Binder replacements against a Bacillales decarboxylase

The target is 2-oxo-4-hydroxy-4-carboxy-5-ureidoimidazoline decarboxylase from Bacillales.

Target sequence: MVTLKQLNENDTHFFTDTLSDVFEHSPWVAEEAADNRPYKTVEEVHERMVISVEEAEFEDQLTLIRSHPKLGAREKMAPMSVAEQRKVGLDQLSDEEYETFLQLNEQYVETFGFPFIKAVKGQSKDAIVEAIQRRLLLTKEEEVSTALQEVYKIAYFRLCDRIQG

Starting minibinder, the first reference: QKKKLSDEQFYYLLYLANMYAMAKLARREAEEEPSEAAEKLAEYYSEEMMQEVEEQFEEFLASLNQ

Structure prediction before any mutation:
């Protein structure tokens, strides 16, 4: 965890090494943000990064959302242990609930060509299922815009996790 | 009454579903519409990663039937 002062006063490599994974596989976002120092708030860093993605060519935006496999879930996800699974009584769930979700997700990826991206912090399962159903009704152009907005939310949470204060 | 998955279980399911679906798509694109972009996507969503995700799905599903 670093401060804004450290980000503003150190060299470009310090900045990009600290923030390169905020937008996975798209280091150019952090590189452009480094070139626009200094920043007074985390929100300013976030806004500058969002501008870089918004100004990028469509193909670069598409590449960003296609190759970001850790989006749509919390940054670090661990498999639930067998003991945890037994404690919550998962054997009482119908097979249809998770199969239906898997089918919706496969349909989504087949329709749009990129993963279903959603900032899941604070979201219930029902809200996520409703979102994928609703977003399947959108055009590809509309859904790319929606997916990017979710990427920006995830990026904000990642910036807050990395920058003190 | 049947119990719901926890939010964390569901987030894990979403991650696995995305990885699996993207691995299938990337392989198909590399085979049916070859290009540098398709090759890079297939390299990123490799067959090894797809196999790991399939194993994690099977483990998750097995835990649900215990």

All structures and effects on binding are computed estimates, and none has been tested experimentally.

Problem: Does p.Leu5Val + p.Ala17Leu + p.Met22Gln + p.Leu25Gln give the binder stronger binding than the reference has?

Solution: No, predicted binding weakens greatly. In the reference, binder Met22 and Leu25 cover target Val109, and Ala17 lies against target Asn105. Polar glutamines may suit that valine poorly, and leucine may crowd the asparagine, but this design cannot be placed reliably enough to tell.

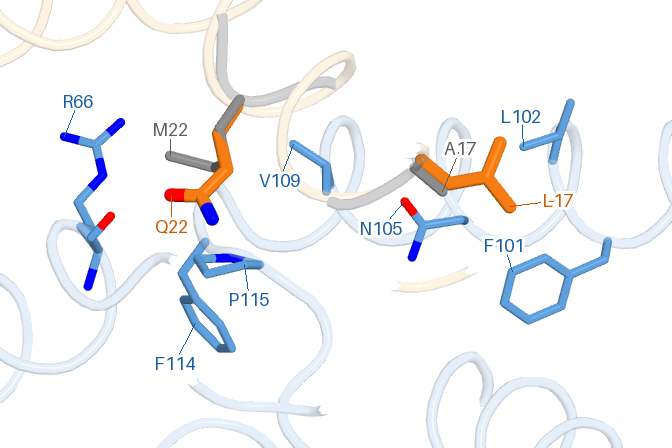
Positions of p.Met22Gln and p.Ala17Leu on the reference pose near target Asn105, Val109 and Phe114, with old side chains gray, new ones orange and target residues blue. Only one of the repeated predictions is pictured each time, with dashes for its possible hydrogen bonds; only those that persist from model to model count as bonds in the text.

Problem: Is the interaction likely to be reinforced by p.Lys2Ser + p.Leu5His + p.Lys24Arg + p.Glu29Trp?

Solution: No, it is likely left much as is, and the reference stays. Binder Arg24 preserves the salt bridge to target Glu106. Trp29 trades a salt bridge with target Arg66 for packing there, perhaps offsetting the hold that His5 loses on target Leu90 and Leu93.

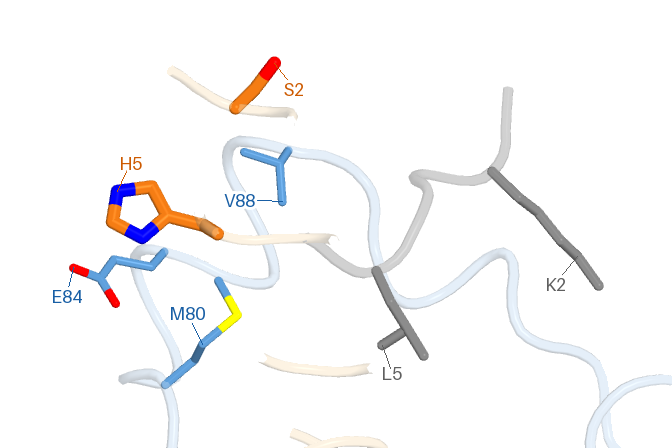
Close-up of p.Leu5His and p.Lys2Ser with target Met80, Glu84 and Val88.

Problem: Is this a worse binder after p.Lys3Glu + p.Tyr45Asp + p.Leu64Trp + p.Gln66Tyr?

Solution: Yes, it is predicted to bind worse. Binder Asp45 loses tyrosine's hydrogen bond to the backbone of target Arg66. Trp64 meets target Gln92 instead of Leu90 and Tyr98, and the binder shifts, suggesting that the bulky ring fits the leucine's place poorly.

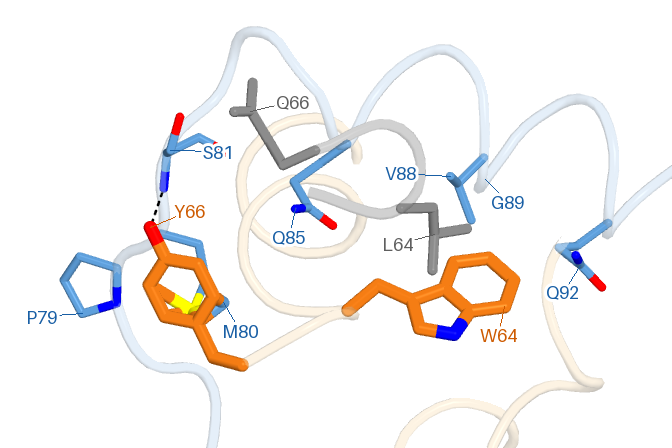
Close-up of p.Leu64Trp and p.Gln66Tyr with target Gln85, Val88 and Gln92.

Problem: Does p.Glu8Ile + p.Asn18His + p.Leu64Ala + p.Gln66Glu bring about stronger binding?

Solution: No, computed binding weakens sharply. Binder Ile8 cannot form glutamate's salt bridge with target Arg74, and the short Ala64 no longer reaches target Leu90 or Tyr98. His18 keeps most of asparagine's bonding to target Asn105 and Phe116, so its share of the decline is unclear.

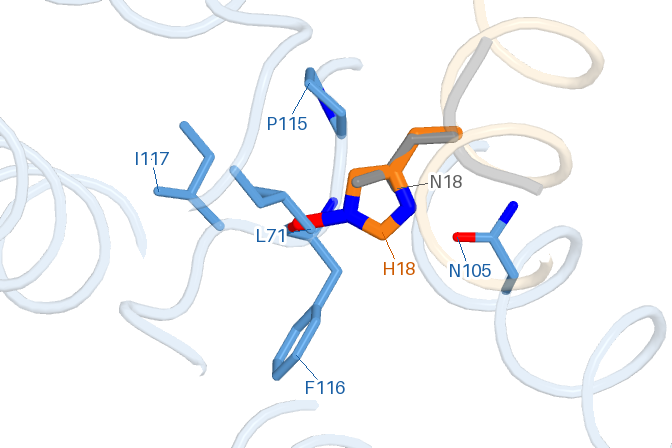
Close-up of p.Asn18His with target Asn105, Pro115 and Phe116.

Problem: Is the interaction likely to be reinforced by p.Lys4Ser + p.Ala21Tyr + p.Leu25Tyr + p.Tyr44Gln?

Solution: Yes, it is likely reinforced, and this design becomes the reference. Binder Tyr21 extends alanine's contact with target Val109 to Asn105 and Glu106, while Tyr25 adds target Glu110. Ser4 swaps a salt bridge with target Asp126 for a hydrogen bond to Lys125, and Gln44 leaves target His25 but holds Ser67. Broader coverage of the target helix may help, though no replacement is tested alone.

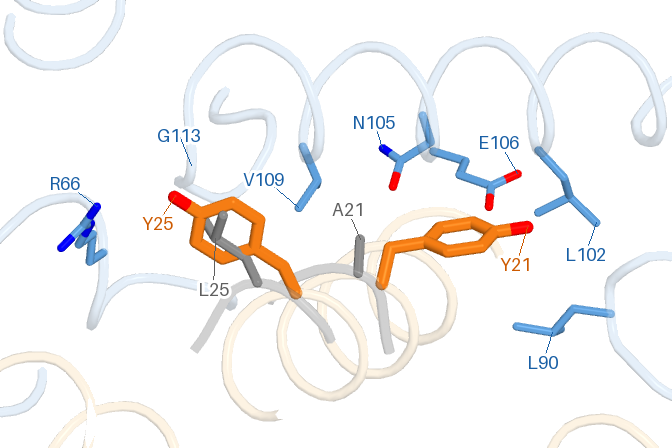
Close-up of p.Ala21Tyr and p.Leu25Tyr with target Asn105, Glu106, Val109 and Gly113.

Problem: Is this a worse binder than the reference after p.Leu5Trp + p.Tyr15Met + p.Gln44Asn + p.Glu59Phe?

Solution: Yes, its modelled binding is worse. Binder Leu5 touches target Tyr98 and bonds through its backbone to Lys125, whereas Trp5 reaches only target Leu93. The binder moves and its Ser4 also releases target Lys125, so a loosened N-terminal loop is a plausible cause.

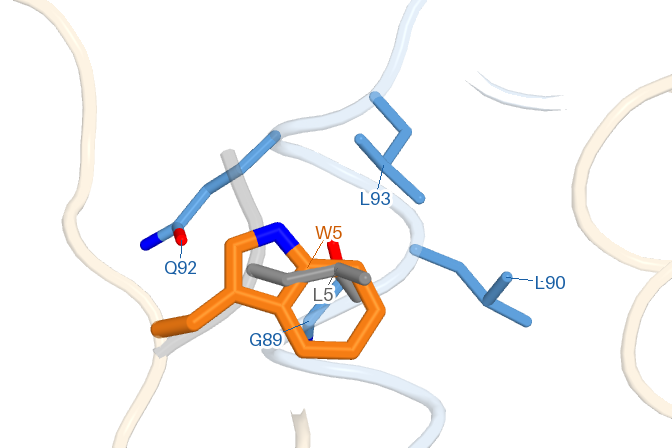
Close-up of p.Leu5Trp with target Leu90, Gln92 and Leu93.

Problem: Does p.Tyr15Leu + p.Gln44Ser + p.Phe57Tyr + p.Leu64Lys strengthen binding?

Solution: No, binding is expected to weaken. Binder Leu15 still meets target Lys70, but Ser44 gives up target Ser67, and Tyr57 loses phenylalanine's contact with target Leu90. The added hydroxyl may be unwelcome beside that nonpolar side chain.

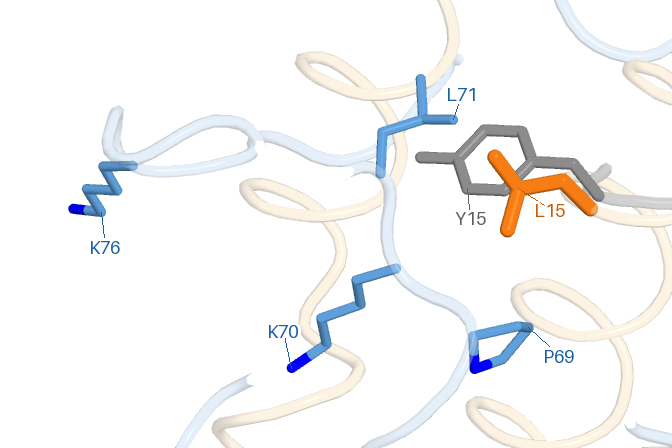
Close-up of p.Tyr15Leu with target Pro69, Lys70 and Leu71.

Problem: Is the interaction likely to be reinforced by p.Ala17Val + p.Tyr21Arg + p.Phe57Tyr + p.Glu59Phe?

Solution: No, it is likely undermined. Binder Arg21 gains a salt bridge to target Glu106, and Val17 adds target Phe101 and Leu102. Yet Tyr57 and Phe59 make no lasting contact, and binder Leu14 leaves target Phe116. The local gains may cost the helix its fit elsewhere.

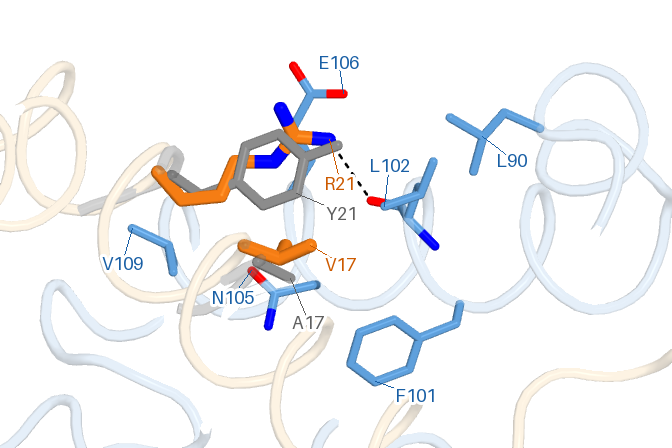
Close-up of p.Tyr21Arg and p.Ala17Val with target Phe101, Leu102, Asn105 and Glu106.

Problem: Is this a worse binder after p.Tyr20Leu + p.Lys24Arg + p.Arg28Glu + p.Leu41Gln?

Solution: Yes, it is predicted to bind worse. Binder Glu28 turns a salt bridge with target Glu110 into a meeting of like charges, and Leu20 loses target Leu90. Arg24 pairs with target Glu106 and Glu110 but also approaches the positive Arg86. Repulsion may outweigh Gln41's new hydrogen bonding to target Arg66.

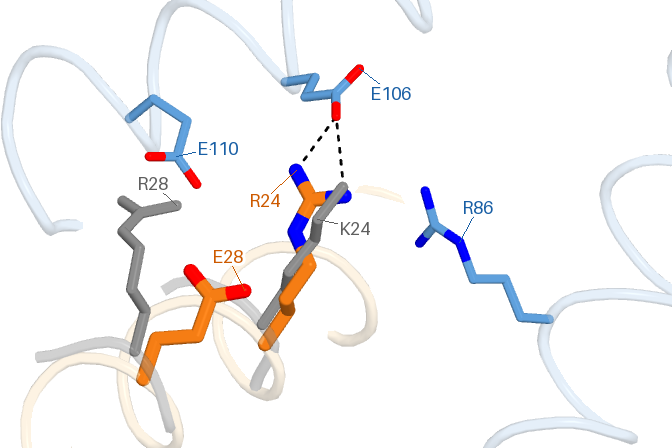
Close-up of p.Lys24Arg and p.Arg28Glu with target Arg86, Glu106 and Glu110.

Problem: Does p.Leu5Arg + p.Tyr15Gln + p.Asn18Ile + p.Gln44Asn bring about stronger binding?

Solution: No, predicted binding falls steeply. Binder Ile18 still lies on target Pro115 and Phe116, but its nonpolar side chain cannot reproduce asparagine's hydrogen bonds to target Asn105 and the Phe116 backbone. Arg5 comes away and Gln15 only grazes the target, probably compounding the loss.

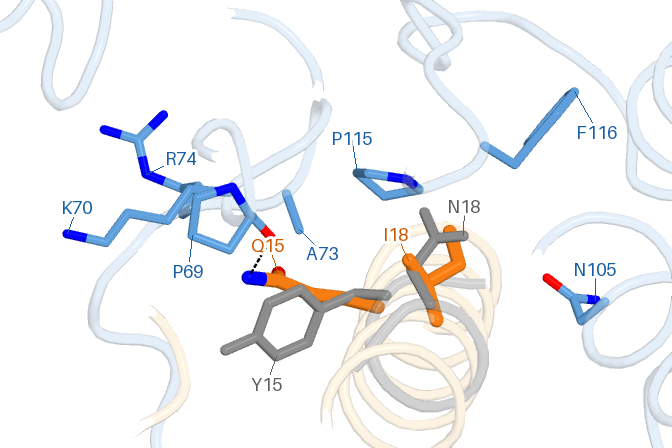
Close-up of p.Asn18Ile and p.Tyr15Gln with target Lys70, Asn105, Pro115 and Phe116.

Problem: Is the interaction likely to be reinforced by p.Leu13Tyr + p.Leu14Trp + p.Tyr15Glu + p.Ala17His?

Solution: No, it is likely weakened. Binder Trp14 newly reaches target Val120 and Ile128, and His17 hydrogen-bonds to target Asn105. However, Tyr13 leaves target Tyr98, and binder Phe10 is drawn off target Lys125 and Ile128. Together, the enlarged side chains may push the helix out of position.

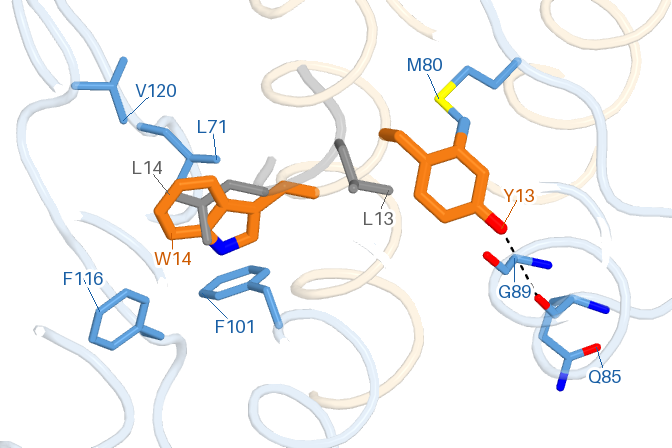
Close-up of p.Leu14Trp and p.Leu13Tyr with target Phe101, Phe116 and Val120.

Problem: Is this a worse binder after p.Phe10Tyr + p.Tyr11Ile + p.Asn18Lys + p.Arg28Met?

Solution: Yes, it is computed to bind far worse. Binder Ile11 loses hydrogen bonding to the backbone of target Val120 and Gln123, Lys18 retains only target Pro115, and neutral Met28 abandons target Glu110. Tyr10 also leaves target Ile128. Losing polar anchors all along the helix probably explains the large drop.

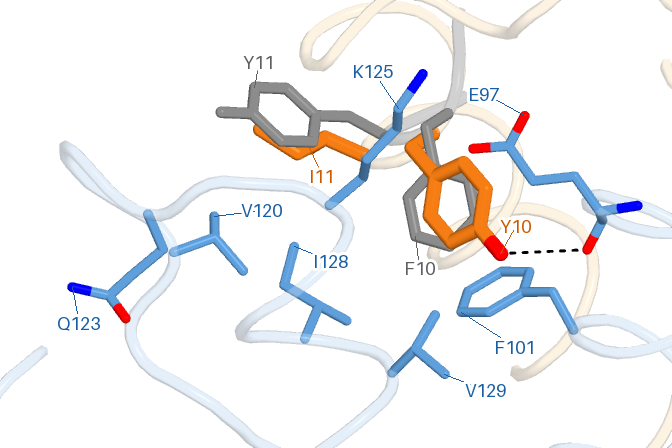
Close-up of p.Phe10Tyr and p.Tyr11Ile with target Phe101, Val120, Gln123 and Ile128.

Problem: Does p.Ser6Gly + p.Ala17Pro + p.Met19Pro + p.Gln44Arg strengthen binding?

Solution: No, expected binding is much weaker, and no dependable complex emerges. Binder Ala17 and Met19 sit within the first helix, against target Asn105 and Pro69 respectively. Proline lacks the backbone hydrogen that a helix needs, so these replacements may distort the main binding surface.

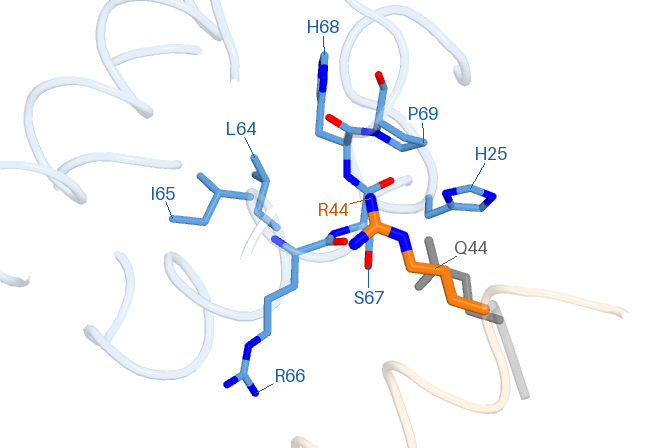
Position of p.Gln44Arg on the reference pose near target Arg66, Ser67 and His68.

Problem: Is the interaction likely to be reinforced by p.Asp7Glu + p.Gln9Met + p.Phe10Val + p.Tyr21Gln?

Solution: No, it is likely undermined. Binder Gln21 keeps tyrosine's partners and Met9 gains target Met80 and Val88, but the smaller Val10 loses target Phe101. Binder Ser4 and Leu5 also release target Lys125, suggesting that this end sits less securely without the aromatic ring.

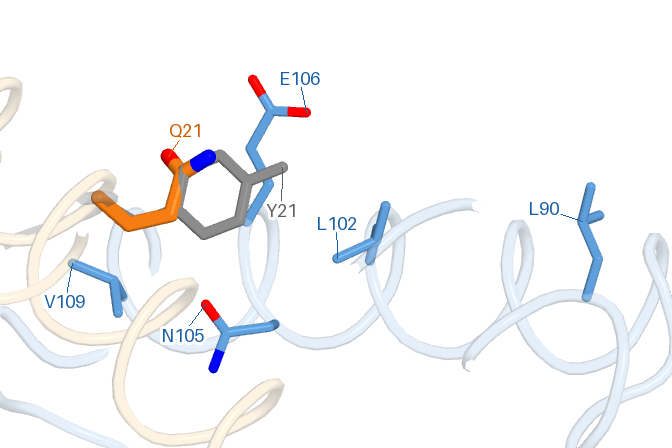
Close-up of p.Tyr21Gln with target Asn105, Glu106 and Val109.

Problem: Is this a worse binder after p.Tyr11Gln + p.Tyr12Gln + p.Leu13Gln + p.Glu29Gly?

Solution: Yes, it is predicted to bind much worse. Binder Gln11 preserves hydrogen bonding to the target backbone but loses Ile128. Gln12 leaves target Met77, and Gln13 leaves target Leu102. Hydrogen bonds seem unable to substitute for this hydrophobic packing.

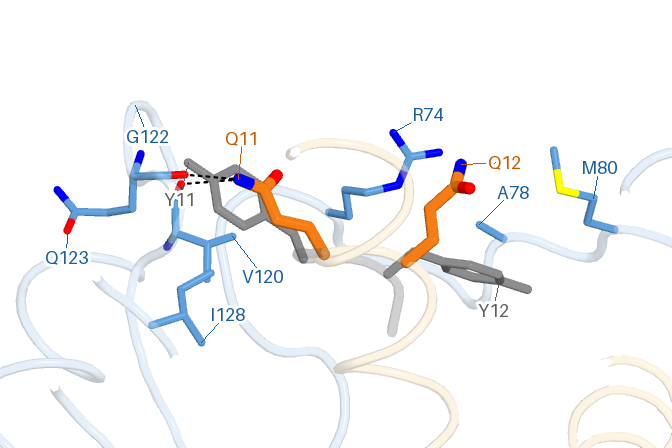
Close-up of p.Tyr11Gln and p.Tyr12Gln with target Ala78, Val120, Gln123 and Ile128.

Problem: Does p.Tyr11Asp + p.Leu14Val + p.Phe57Tyr + p.Leu64Phe bring about stronger binding?

Solution: No, modelled binding weakens. Binder Asp11 retains only its packing on target Val120, and Val14 keeps target Phe101 while losing Leu71 and Phe116. Both shorter side chains probably leave this hydrophobic region underfilled, and Tyr57 and Phe64 merely brush the target.

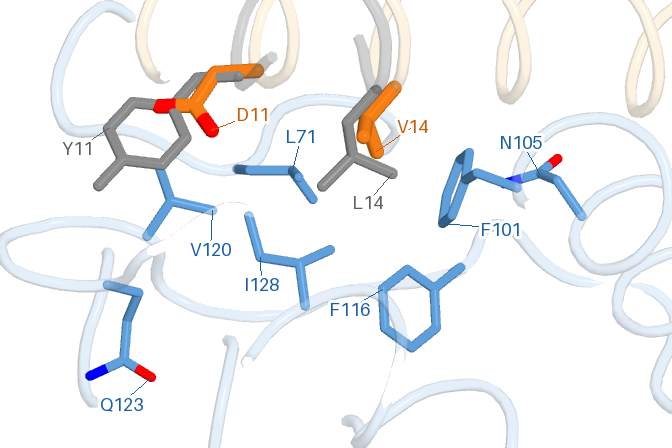
Close-up of p.Leu14Val and p.Tyr11Asp with target Leu71, Phe101, Phe116 and Val120.

Problem: Is the interaction likely to be reinforced by p.Lys2Asn + p.Tyr12Ile + p.Met22Trp + p.Glu58His?

Solution: No, it is likely weakened. Binder Trp22 keeps methionine's partners and adds target Arg66, but the binder shifts and its Asn18 leaves target Pro115. His58 also loses glutamate's hydrogen bonding to the backbone of target Arg86 and Lys87. Either disturbance could outweigh the gain.

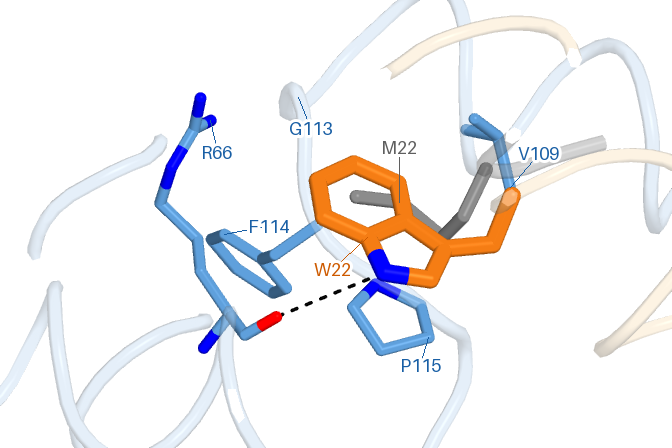
Close-up of p.Met22Trp with target Arg66, Val109, Phe114 and Pro115.

Problem: Is this a worse binder after p.Leu5Met + p.Leu14Tyr + p.Tyr21Ser + p.Phe57Leu?

Solution: No, it is predicted to bind better and becomes the reference. Binder Tyr14 keeps leucine's packing on target Phe101 and Phe116, reaches Val120, and hydrogen-bonds to the backbone of Phe116 and Lys118. Its polar tip may supply what tryptophan and valine could not. Ser21 adds hydrogen bonds to target Asn105 and the Glu106 backbone, Met5 gains target Ser94 and Glu97, and Leu57 moves from target Leu90 to Tyr98 and Leu102. The credit belongs to the combination.

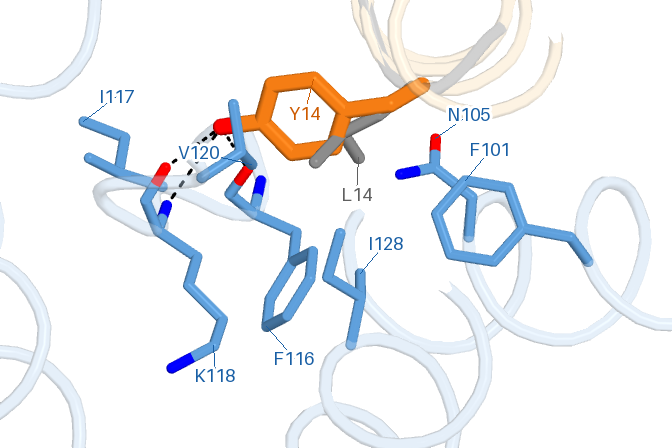
Close-up of p.Leu14Tyr with target Phe101, Phe116, Lys118 and Val120.

Problem: Does p.Gln1Asn + p.Met5Leu + p.Phe10Tyr + p.Leu41Phe give stronger binding than the reference has?

Solution: No, predicted binding weakens greatly. Binder Leu5 loses methionine's packing on target Ser94 and Tyr98, and Tyr10 again gives up target Ile128 while meeting Glu97. Binder Ser21 also loosens from target Asn105 and Glu106, suggesting that the disturbance travels along the helix.

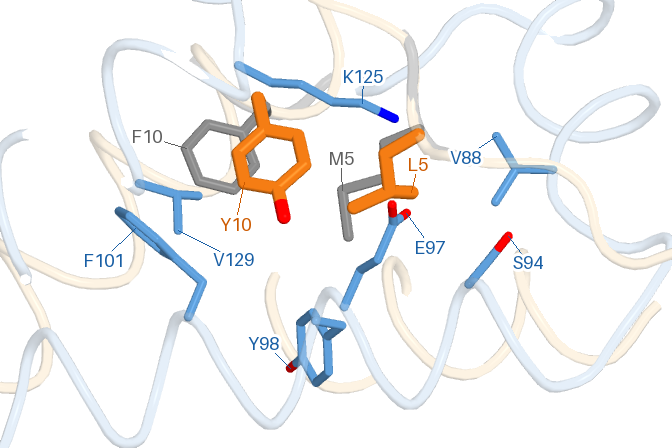
Close-up of p.Met5Leu and p.Phe10Tyr with target Glu97, Tyr98, Phe101 and Lys125.

The best design overall carries p.Lys4Ser + p.Leu5Met + p.Leu14Tyr + p.Ala21Ser + p.Leu25Tyr + p.Tyr44Gln + p.Phe57Leu. It is predicted to bind far better than the start, with a confidently modelled interface.

Final sequence: QKKSMSDEQFYYLYYLANMYSMAKYARREAEEEPSEAAEKLAEQYSEEMMQEVEEQLEEFLASLNQ

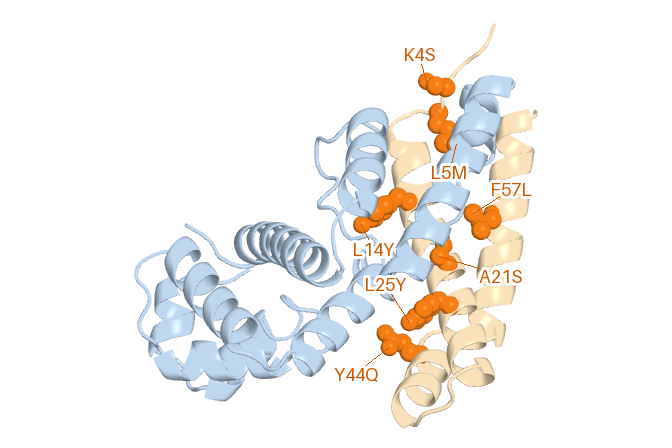
The whole final complex, with the target pale blue, the binder pale orange and side chains that differ from the start as orange spheres.

The predictions favor an intact first helix with an aromatic core: binder Phe10 against target Phe101 and Ile128, and Tyr11 and Tyr14 combining packing around target Val120 with hydrogen bonds to the target backbone. Further along, they favor a small Ala17, hydrogen-bonding Asn18 and Ser21 at target Asn105, Met22 and Tyr25 over target Val109, and positive charges at binder positions 24 and 28 facing target Glu106 and Glu110. Nonpolar Met5, Leu13 and Leu57 gather around target Tyr98.

The predictions disfavor prolines in that helix, polar replacements across binder positions 11 to 13, an acid at 28, tyrosine at 10 or 57, and every replacement tried at 15, 17 or 18. Because replacements always come in groups, each of these preferences remains an inference.